# Swapping side chains on a minibinder for a DinB-like protein

The target is a DinB-like domain-containing protein from Bacillaceae.

Target sequence: MWRENVKTIRNELIDSFHEAREDELNEKPASGGWSIAQVVLHLAGAETRFMELALRSATETMEKGEKVDLTVFDDPGHKMIAPIDPPDEHRTFDELIESLHASRQLTERLESSYTSEELEQKTMDHHRFGIMPIEQVFELLGRHEKRHIRQTHRIKEQITRP

Starting binder sequence: QEPLDPKLARKAKAELQKHYKILFKKGNLSEEAQKLFKAADKKSLKLEDVKTNKDLKKIYKEAKSIFEKAIKAAQ

Co-folded model of the target and the binder:
């Protein structure tokens, strides 16, 4: 289930950058785009926004809704543009971990406050995907993070080339 | 200031979500269209935090205008 999958995926994310040197964490690839640190900060920011929406919606609505198809995150042919650029100031490994832990506290609060059944019977209105069961926020988080783990591997390949 | 009407907010979000889907399905957007798409999406994201009908209408108008420019720039 996605509540467990997001924990495994978070470990995969941390594994993807835990051995990087601090300069490598902050190096932007020559092709352009984000550094590893920027990807991680984007993920922490996205988790925060997903979970703030879910937590707020859980207290405000009792309406049921249809599941939305989130498998678009798995398709590399679909480009998804982040609406907000992450900060590009230098970050240490510990600062990145602190950011991820801070956003994860919201996820843990949602998980501990509501059962899956309760969140299946409540909805949130995501600005891109529309109305969905709040429980799907864990799928949204997991798929979004998996997509960006692939990006961290691509960045590593670009910055380690001779 | 009128407090936010949930039905009006849902309608505004639904209309902007339609514009988002048009651009998303096109793919291979020019640099100009990509910048406009990002700006429109950023503006539409503010609808999640809006508290009044006045702000809802303002944000909706601005986001819709940018989406329309992005669609035009996309071809």
């Amino acid at each position: 289930m996605w509540r467990e999958n997001v924990k495994t995926i978070r470990n995969e994310l941390i594994d993807s950058f835990h051995e990087a040197r601090e300069d490598e964490l902050n190096e932007k690839p020559a092709s352009g785009g984000w550094s590893i640190a920027q990807v991680v900060l984007h993920l922490a920011g996205a988790e925060t926004r997903f979970m703030e929406l879910a937590l707020r919606s859980a207290t405000e609505t009792m309406e049921k809704g249809e599941k939305v198809d989130l498998t678009v995150f798995d398709d590399p042919g679909h480009k998804m543009i982040a609406p907000i650029d992450p900060p590009d100031e230098h970050r240490t490994f510990d600062e990145l971990i602190e950011s991820l832990h801070a956003s994860r506290q919201l996820t843990e609060r949602l998980e501990s406050s509501y059962t899956s059944e309760e969140l299946e019977q409540k909805t949130m209105d995501h600005h891109r995907f529309g109305i969905m069961p709040i429980e799907q926020v864990f799928e949204l988080l997991g798929r979004h993070e998996k997509r960006h783990i692939r990006q961290t591997h691509r960045i590593k390949e670009q910055i380690t080339r001779p | 200031q009128e407090p936010l009407d949930p039905k009006l907010a849902r309608k505004a979000k639904a209309e902007l979500q339609k514009h988002y889907k048009i651009l998303f399905k096109k793919g291979n957007l020019s640099e100009e269209a990509q910048k406009l798409f990002k700006a429109a999406d950023k503006k539409s994201l503010k609808l999640e935090d809006v508290k009044t009908n006045k702000d809802l209408k303002k944000i909706y108008k601005e986001a819709k205008s940018i989406f329309e420019k992005a669609i035009k720039a996309a071809q």

Nothing here is measured: all structures and binding outcomes are computational predictions.

## Variant 1: K35A, S44A, K58A

With these swaps, the binder is predicted to bind about as strongly as before, so the starting design remains the current lead. Binder K35 (helix 2) and K58 (helix 3) have no lasting contact with the target, and S44 (helix 2) only grazes target H127. None of the alanines engages the target, and there was probably little to lose.

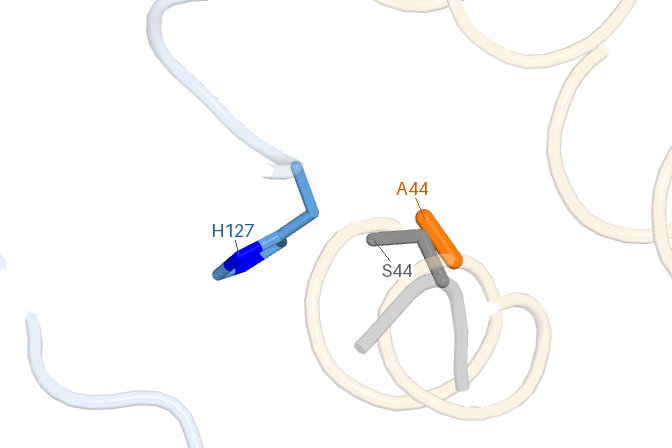
S44A beside target H127, with the old side chain in gray, the new one in orange and the target in blue. Dashes in these pictures mark polar contacts in a single prediction; the text counts only contacts that most of the models share.

## Variant 2: A9K, Q17R, L45F

Against the current lead, predicted binding is better, and all three swaps carry forward. On helix 1, binder Q17 hydrogen-bonds to target D125 and the H126 backbone. Arginine, longer and positively charged, makes a salt bridge with target D125, bonds to the H126 and H127 backbones, and lies against R128 and G130.

On helix 2, binder F45 keeps the leucine's contacts with target R49, I84 and H127 and adds P83. Binder K9, replacing an uninvolved alanine, brings a like charge near target R56. The gains plausibly outweigh that repulsion and some lost packing elsewhere, though no swap is tested alone.

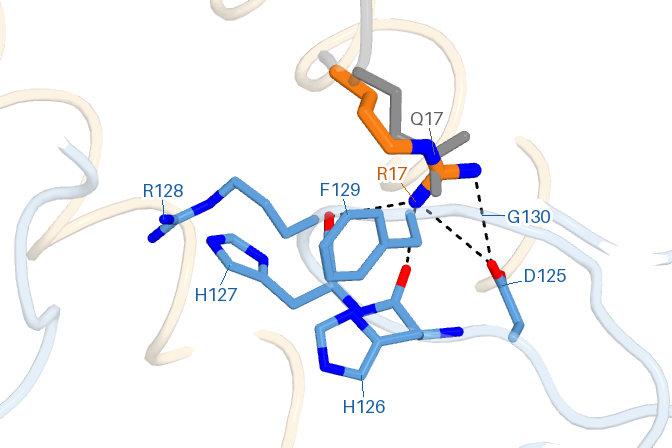
Q17R with target D125 through G130.

## Variant 3: K13M, K42F, D49S

The computed verdict is improved binding, making this the current lead. On helix 1, binder M13 gives up the lysine's salt bridge and hydrogen bond to target D125, and rests against both D125 and H127. On helix 2, binder F42 trades a salt bridge with target D85 for nonpolar contact with I84. Binder S49 brushes target R56, where D49 had no stable partner. Together, the swaps suggest that packing can be worth more here than some salt bridges.

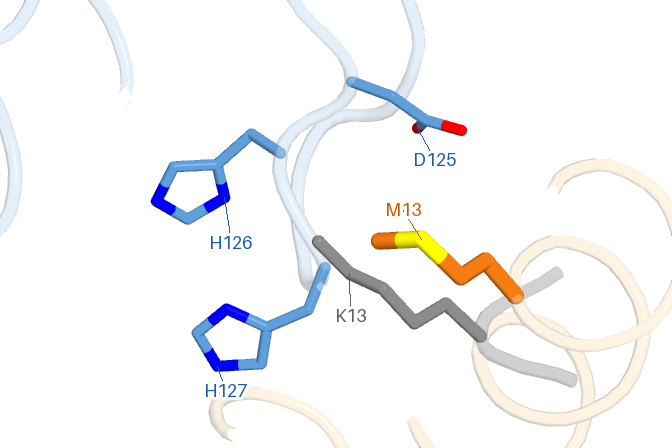
K13M with target D125, H126 and H127.

## Variant 4: R10I, R17D, D41T

This variant is predicted to be a far worse binder than the current lead, and it cannot be placed reliably on the target. In the lead, binder R10, R17 and D41 form salt bridges with target E63, D125 and R128, respectively. The swaps neutralize two of these binder charges and reverse the one at 17, which would probably repel target D125.

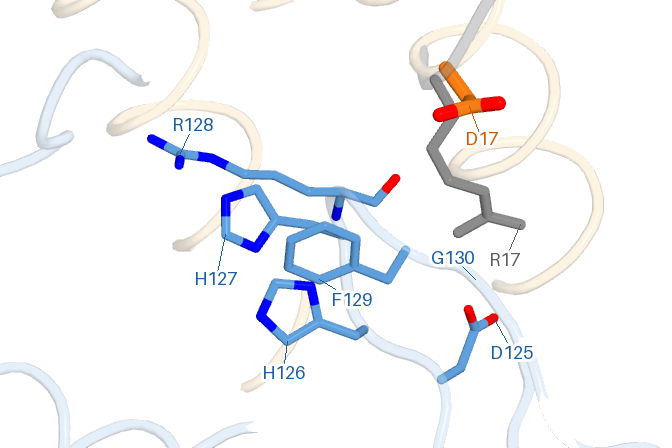
R17D laid onto the earlier design's pose, with target D125 through G130.

## Variant 5: F24L, K38I, S44F

Given these swaps, the binder is expected to bind less strongly. The ring of binder F24, on helix 1, reaches target V72, H78 and M80. Binder K38, on helix 2, lies along target I81 and P83 and pairs with D85. Their shorter replacements hold none of these contacts, while binder F44 meets target H127 as serine did. Lost reach is a likely explanation, despite new contacts near the binder's N-terminus.

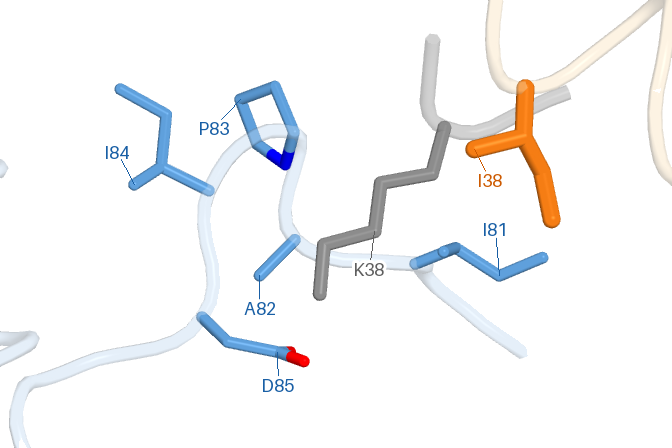
K38I with target I81 through D85.

## Variant 6: F42K, S44A, F45I

Compared with the current lead, modelled binding comes out worse. Binder K42 still touches target I84, but without an aromatic face, and binder A44 only skims target H127. Binder I45 keeps target H127 and gains P83 but loses R49. Flat rings often sit well against arginine and aliphatic side chains, so removing both phenylalanines may be the cost.

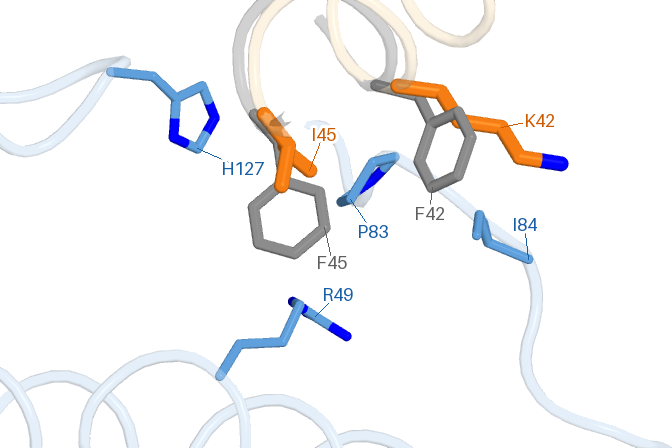
F45I and F42K with target R49, P83, I84 and H127.

## Variant 7: F42Y, F45M, E48P

The predicted verdict is weakened binding. Binder Y42 retains target I84, and binder M45 adds target P83 and I84 to the ring's partners. The visible loss is at binder E48 on helix 2, which contacts target L53 and hydrogen-bonds to both the side chain and backbone of H127. Proline makes only glancing contacts and may also distort the helix.

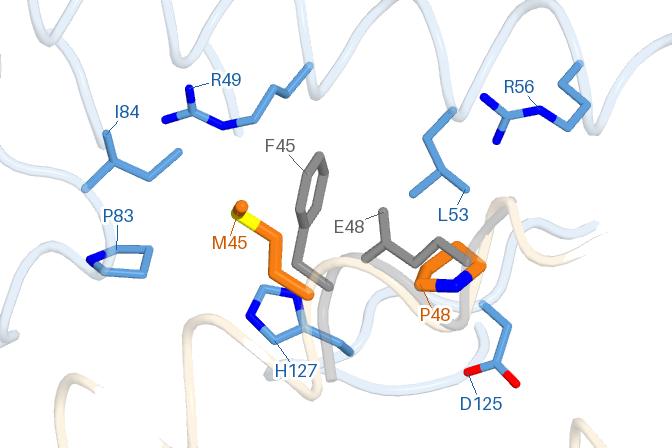
F45M and E48P with target R49, L53, R56, P83, I84, D125 and H127.

## Variant 8: Q34M, F37D, S49E

This variant is modelled as a far worse binder than the current lead. On helix 2, binder M34 keeps target I81 and adds K79, while binder E49, like serine, hardly meets target R56. Binder F37 rests on target I81, a contact that aspartate nearly abandons, and binder E48 loses target L53. Putting a charge beside a nonpolar isoleucine plausibly contributes to the drop.

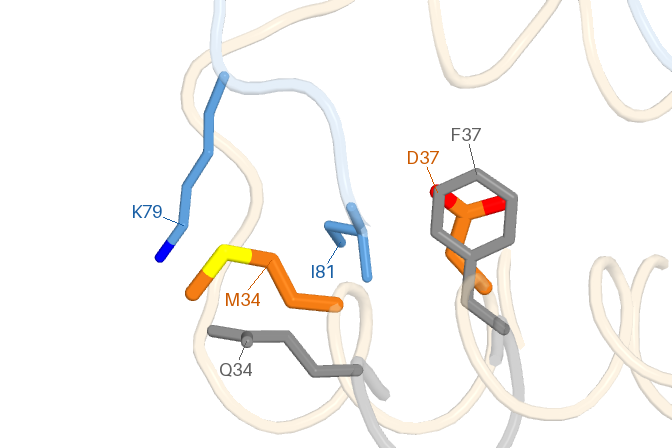
Q34M and F37D with target K79 and I81.

## Variant 9: R17D, F42L, E48K

With these changes, the binder is predicted to bind far less strongly. No dependable complex emerges, so only the old contacts offer clues. Binder D17 would face the like-charged target D125, binder L42 offers target I84 less surface, and binder K48 lacks the carboxylate that suits hydrogen bonding to target H127.

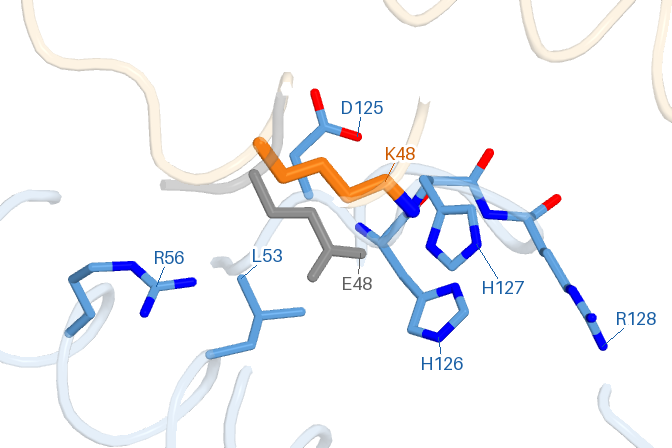
E48K laid onto the earlier design's pose, with target L53, R56 and D125 through R128.

## Variant 10: M13K, R17L, Y20F

Set against the current lead, predicted binding is far worse, and the binder's placement is uncertain. Binder K13 undoes the methionine that lies against target D125 and H127, and F20 removes the hydroxyl from a helix 1 ring beside target R128. Binder L17 cannot reproduce arginine's salt bridge or hydrogen bond, which is probably part of the loss.

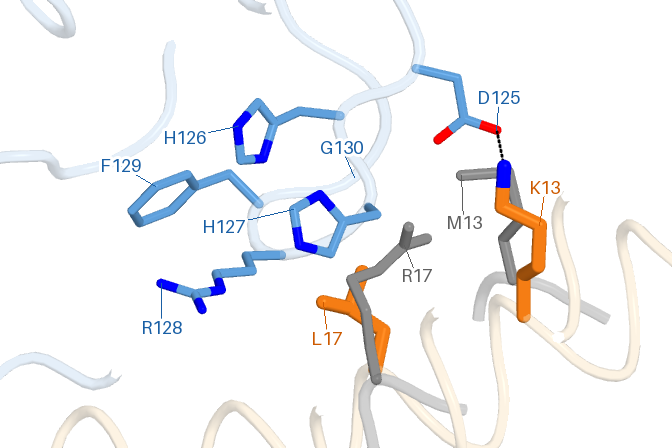
R17L and M13K with target D125 through G130.

## Variant 11: M13K, R17L, E48P

The computed verdict is greatly weakened binding, again without a trustworthy pose. Binder Y20 is intact this time, so keeping it does not rescue this combination. In the lead, binder M13, R17 and E48 all touch target H127, and replacing them together likely loosens both helices' hold on that loop.

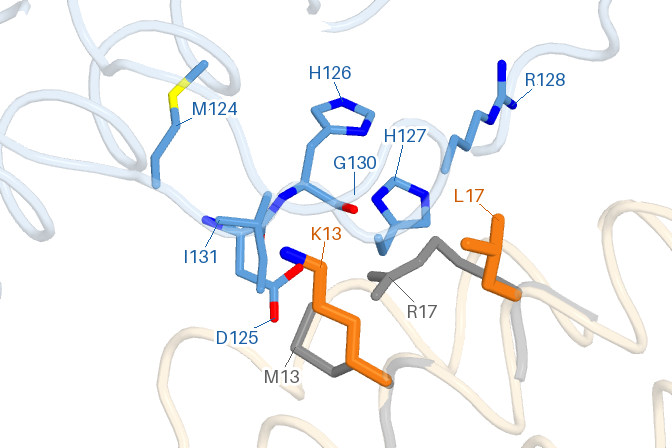
R17L and M13K laid onto the earlier design's pose, with target M124 through R128, G130 and I131.

## Variant 12: R10H, M13Y, D41Y

This variant is expected to be a far poorer binder than the current lead, and its contacts cannot be assigned. In the lead, binder R10 meets target E63 and I131, while binder D41 hydrogen-bonds to target H127 and pairs with R128. Histidine is shorter than arginine and mostly neutral, and tyrosines at binder positions 13 and 41 may crowd target H127 while sacrificing the R128 bridge.

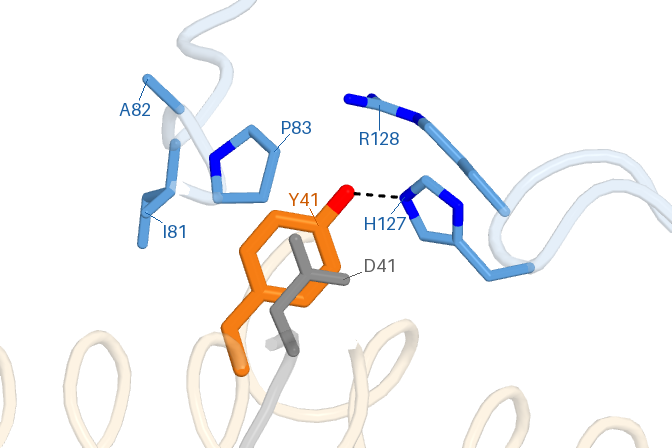
D41Y with target I81, A82, P83, H127 and R128.

## Variant 13: R10A, R17L, F45M

Swapped this way, the binder is predicted to bind less strongly. Binder A10 loses target E63 and I131. Binder L17 keeps only a contact with target R128, illustrating how much of arginine's network a nonpolar side chain leaves unmade. Binder M45 spreads over target R49, P83, I84 and H127, but apparently does not compensate.

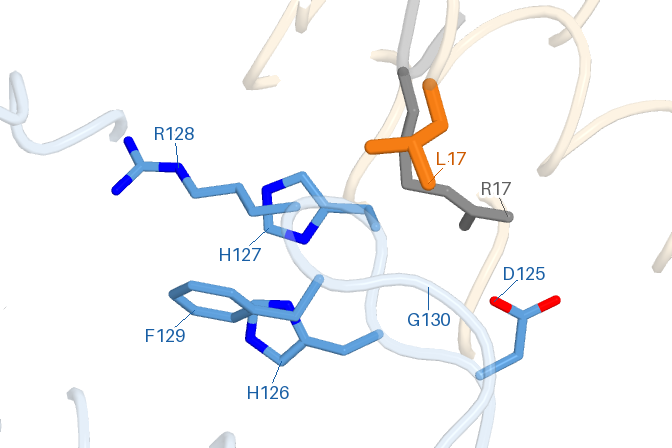
R17L with target D125 through G130.

## Variant 14: H19F, Q34E, S44A

Relative to the current lead, still variant 3, computed binding is better, and these swaps carry forward. Binder E34 preserves glutamine's contact with target I81 and adds a salt bridge to K79, supplying a complementary charge in nearly the same shape. Binder position 19 on helix 1 has no regular partner before or after, and A44 sits against target H127 as serine did. The bridge is the most visible explanation, though its effect is not isolated.

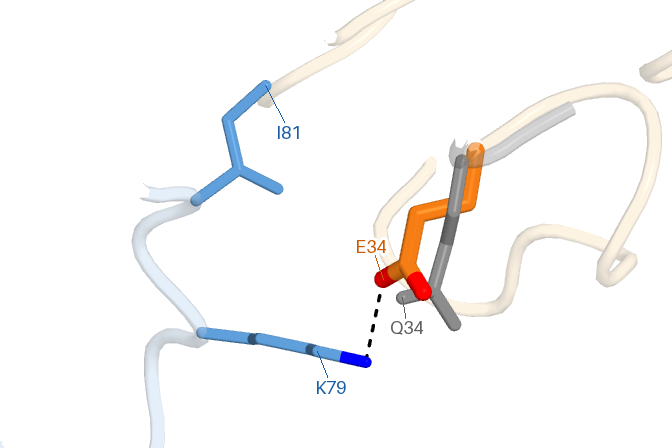
Q34E with target K79 and I81.

## Variant 15: F24H, K38D, S49W

The modelled verdict is much weaker binding. Binder H24 gains a hydrogen bond to target H78 but loses V72. Binder D38 still touches target I81, yet its reversed charge cannot pair with D85. Binder W49 gains contact with target E52, L53 and R56, but binder E48 loses target L53 and binder D41 loses its bridge to target R128. The broken charge pairs may outweigh the added surface.

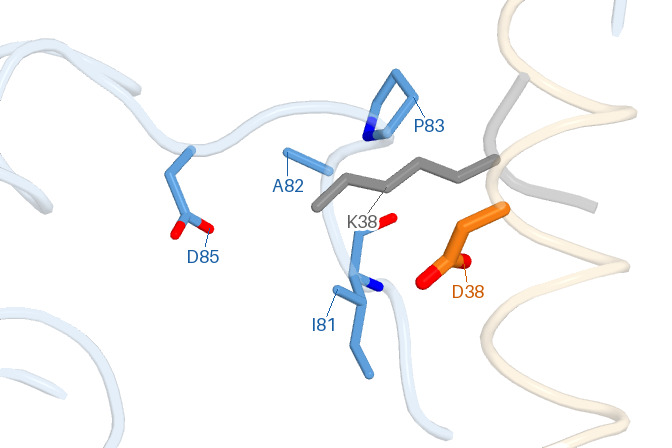
K38D with target I81, A82, P83 and D85.

## Variant 16: K35A, F42K, F45I

This variant is predicted to be a far worse binder than the current lead. Binder position 35 remains out of contact, K42 slips off target I84, and binder I45 again exchanges target R49 for P83. The result echoes variant 6 and supports keeping the phenylalanines as a pair. The contacts do not clearly explain why this drop is larger.

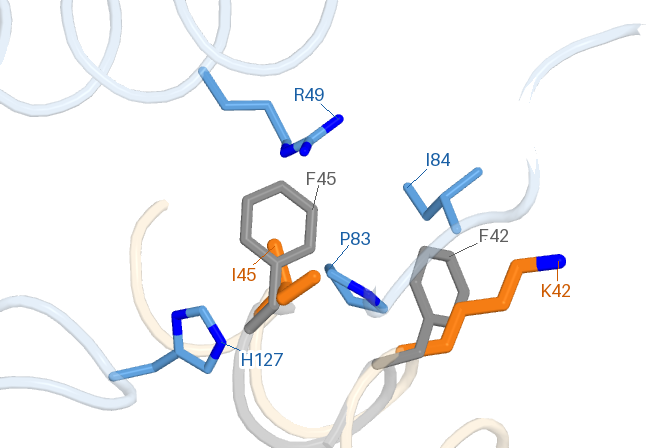
F45I and F42K with target R49, P83, I84 and H127.

## Variant 17: M13R, R17G, F45E

With these swaps, the binder is expected to bind far less strongly, and no reliable arrangement is found. Binder G17 has no side chain to offer target D125 and may destabilize helix 1, and an arginine at binder position 13 does not rescue the combination. Binder E45 also removes the ring that lies against target R49 and H127.

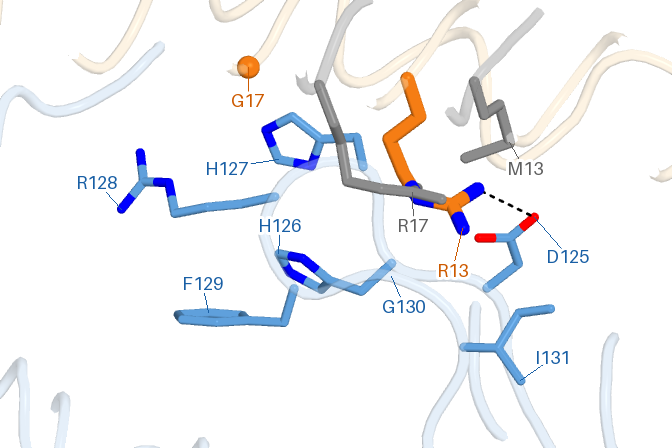
R17G and M13R with target D125 through I131.

## Variant 18: M13I, K38Q, A44L

Next to the current lead, predicted binding is far worse, with the pose unresolved even though binder R17 remains. Neutral Q38 on the binder cannot form a salt bridge with target D85. Binder M13 and A44 both adjoin target H127, where a branched isoleucine and a larger leucine may fit poorly. Size alone is a doubtful explanation, since variant 5 keeps a pose with F44.

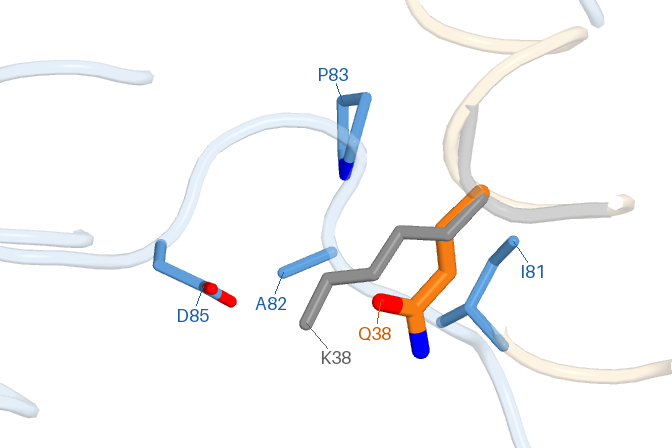
K38Q laid onto the earlier design's pose, with target I81, A82, P83 and D85.

## The final design

Variant 14 is the best overall, with a confidently modelled interface and far better predicted binding than the start. It carries A9K, K13M, Q17R, H19F, Q34E, K42F, S44A, L45F and D49S.

Final binder sequence: QEPLDPKLKRKAMAELRKFYKILFKKGNLSEEAEKLFKAADFKAFKLESVKTNKDLKKIYKEAKSIFEKAIKAAQ

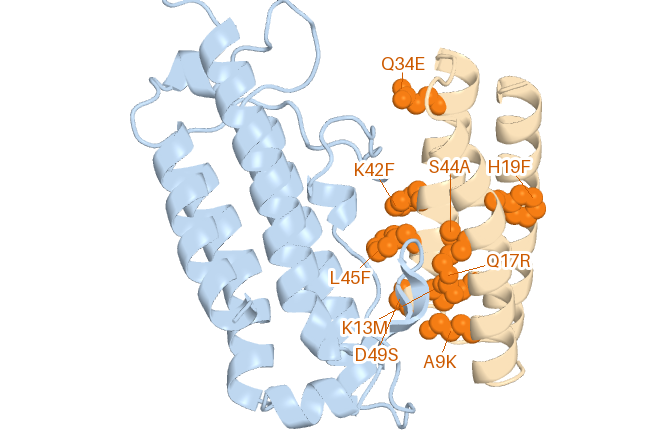
The whole final complex, with the target pale blue, the binder pale orange and side chains that differ from the start as orange spheres.

## What this target wants from a binder

The predictions favor gripping target D125 through I131 from two helices. On helix 1, binder R17 supplies a positive charge and a hydrogen bond to the target backbone, flanked by packing from binder R10, M13 and Y20. On helix 2, acidic D41 and E48 hydrogen-bond to target H127, and binder D41 also pairs with target R128.

Along target K79 through D85, they favor matched charges around nonpolar contacts: binder E34 and K38 for target K79 and D85, and binder F37 and F42 for target I81 and I84. Aromatic rings also suit binder position 45, against target R49 and H127, and position 24, against target V72 and H78. A small side chain suffices at binder position 44.

The predictions disfavor combinations that replace binder R17, remove the charges at 38, 41 or 48, or strip away the interface phenylalanines. Because the swaps come in groups, each single-position preference remains an inference.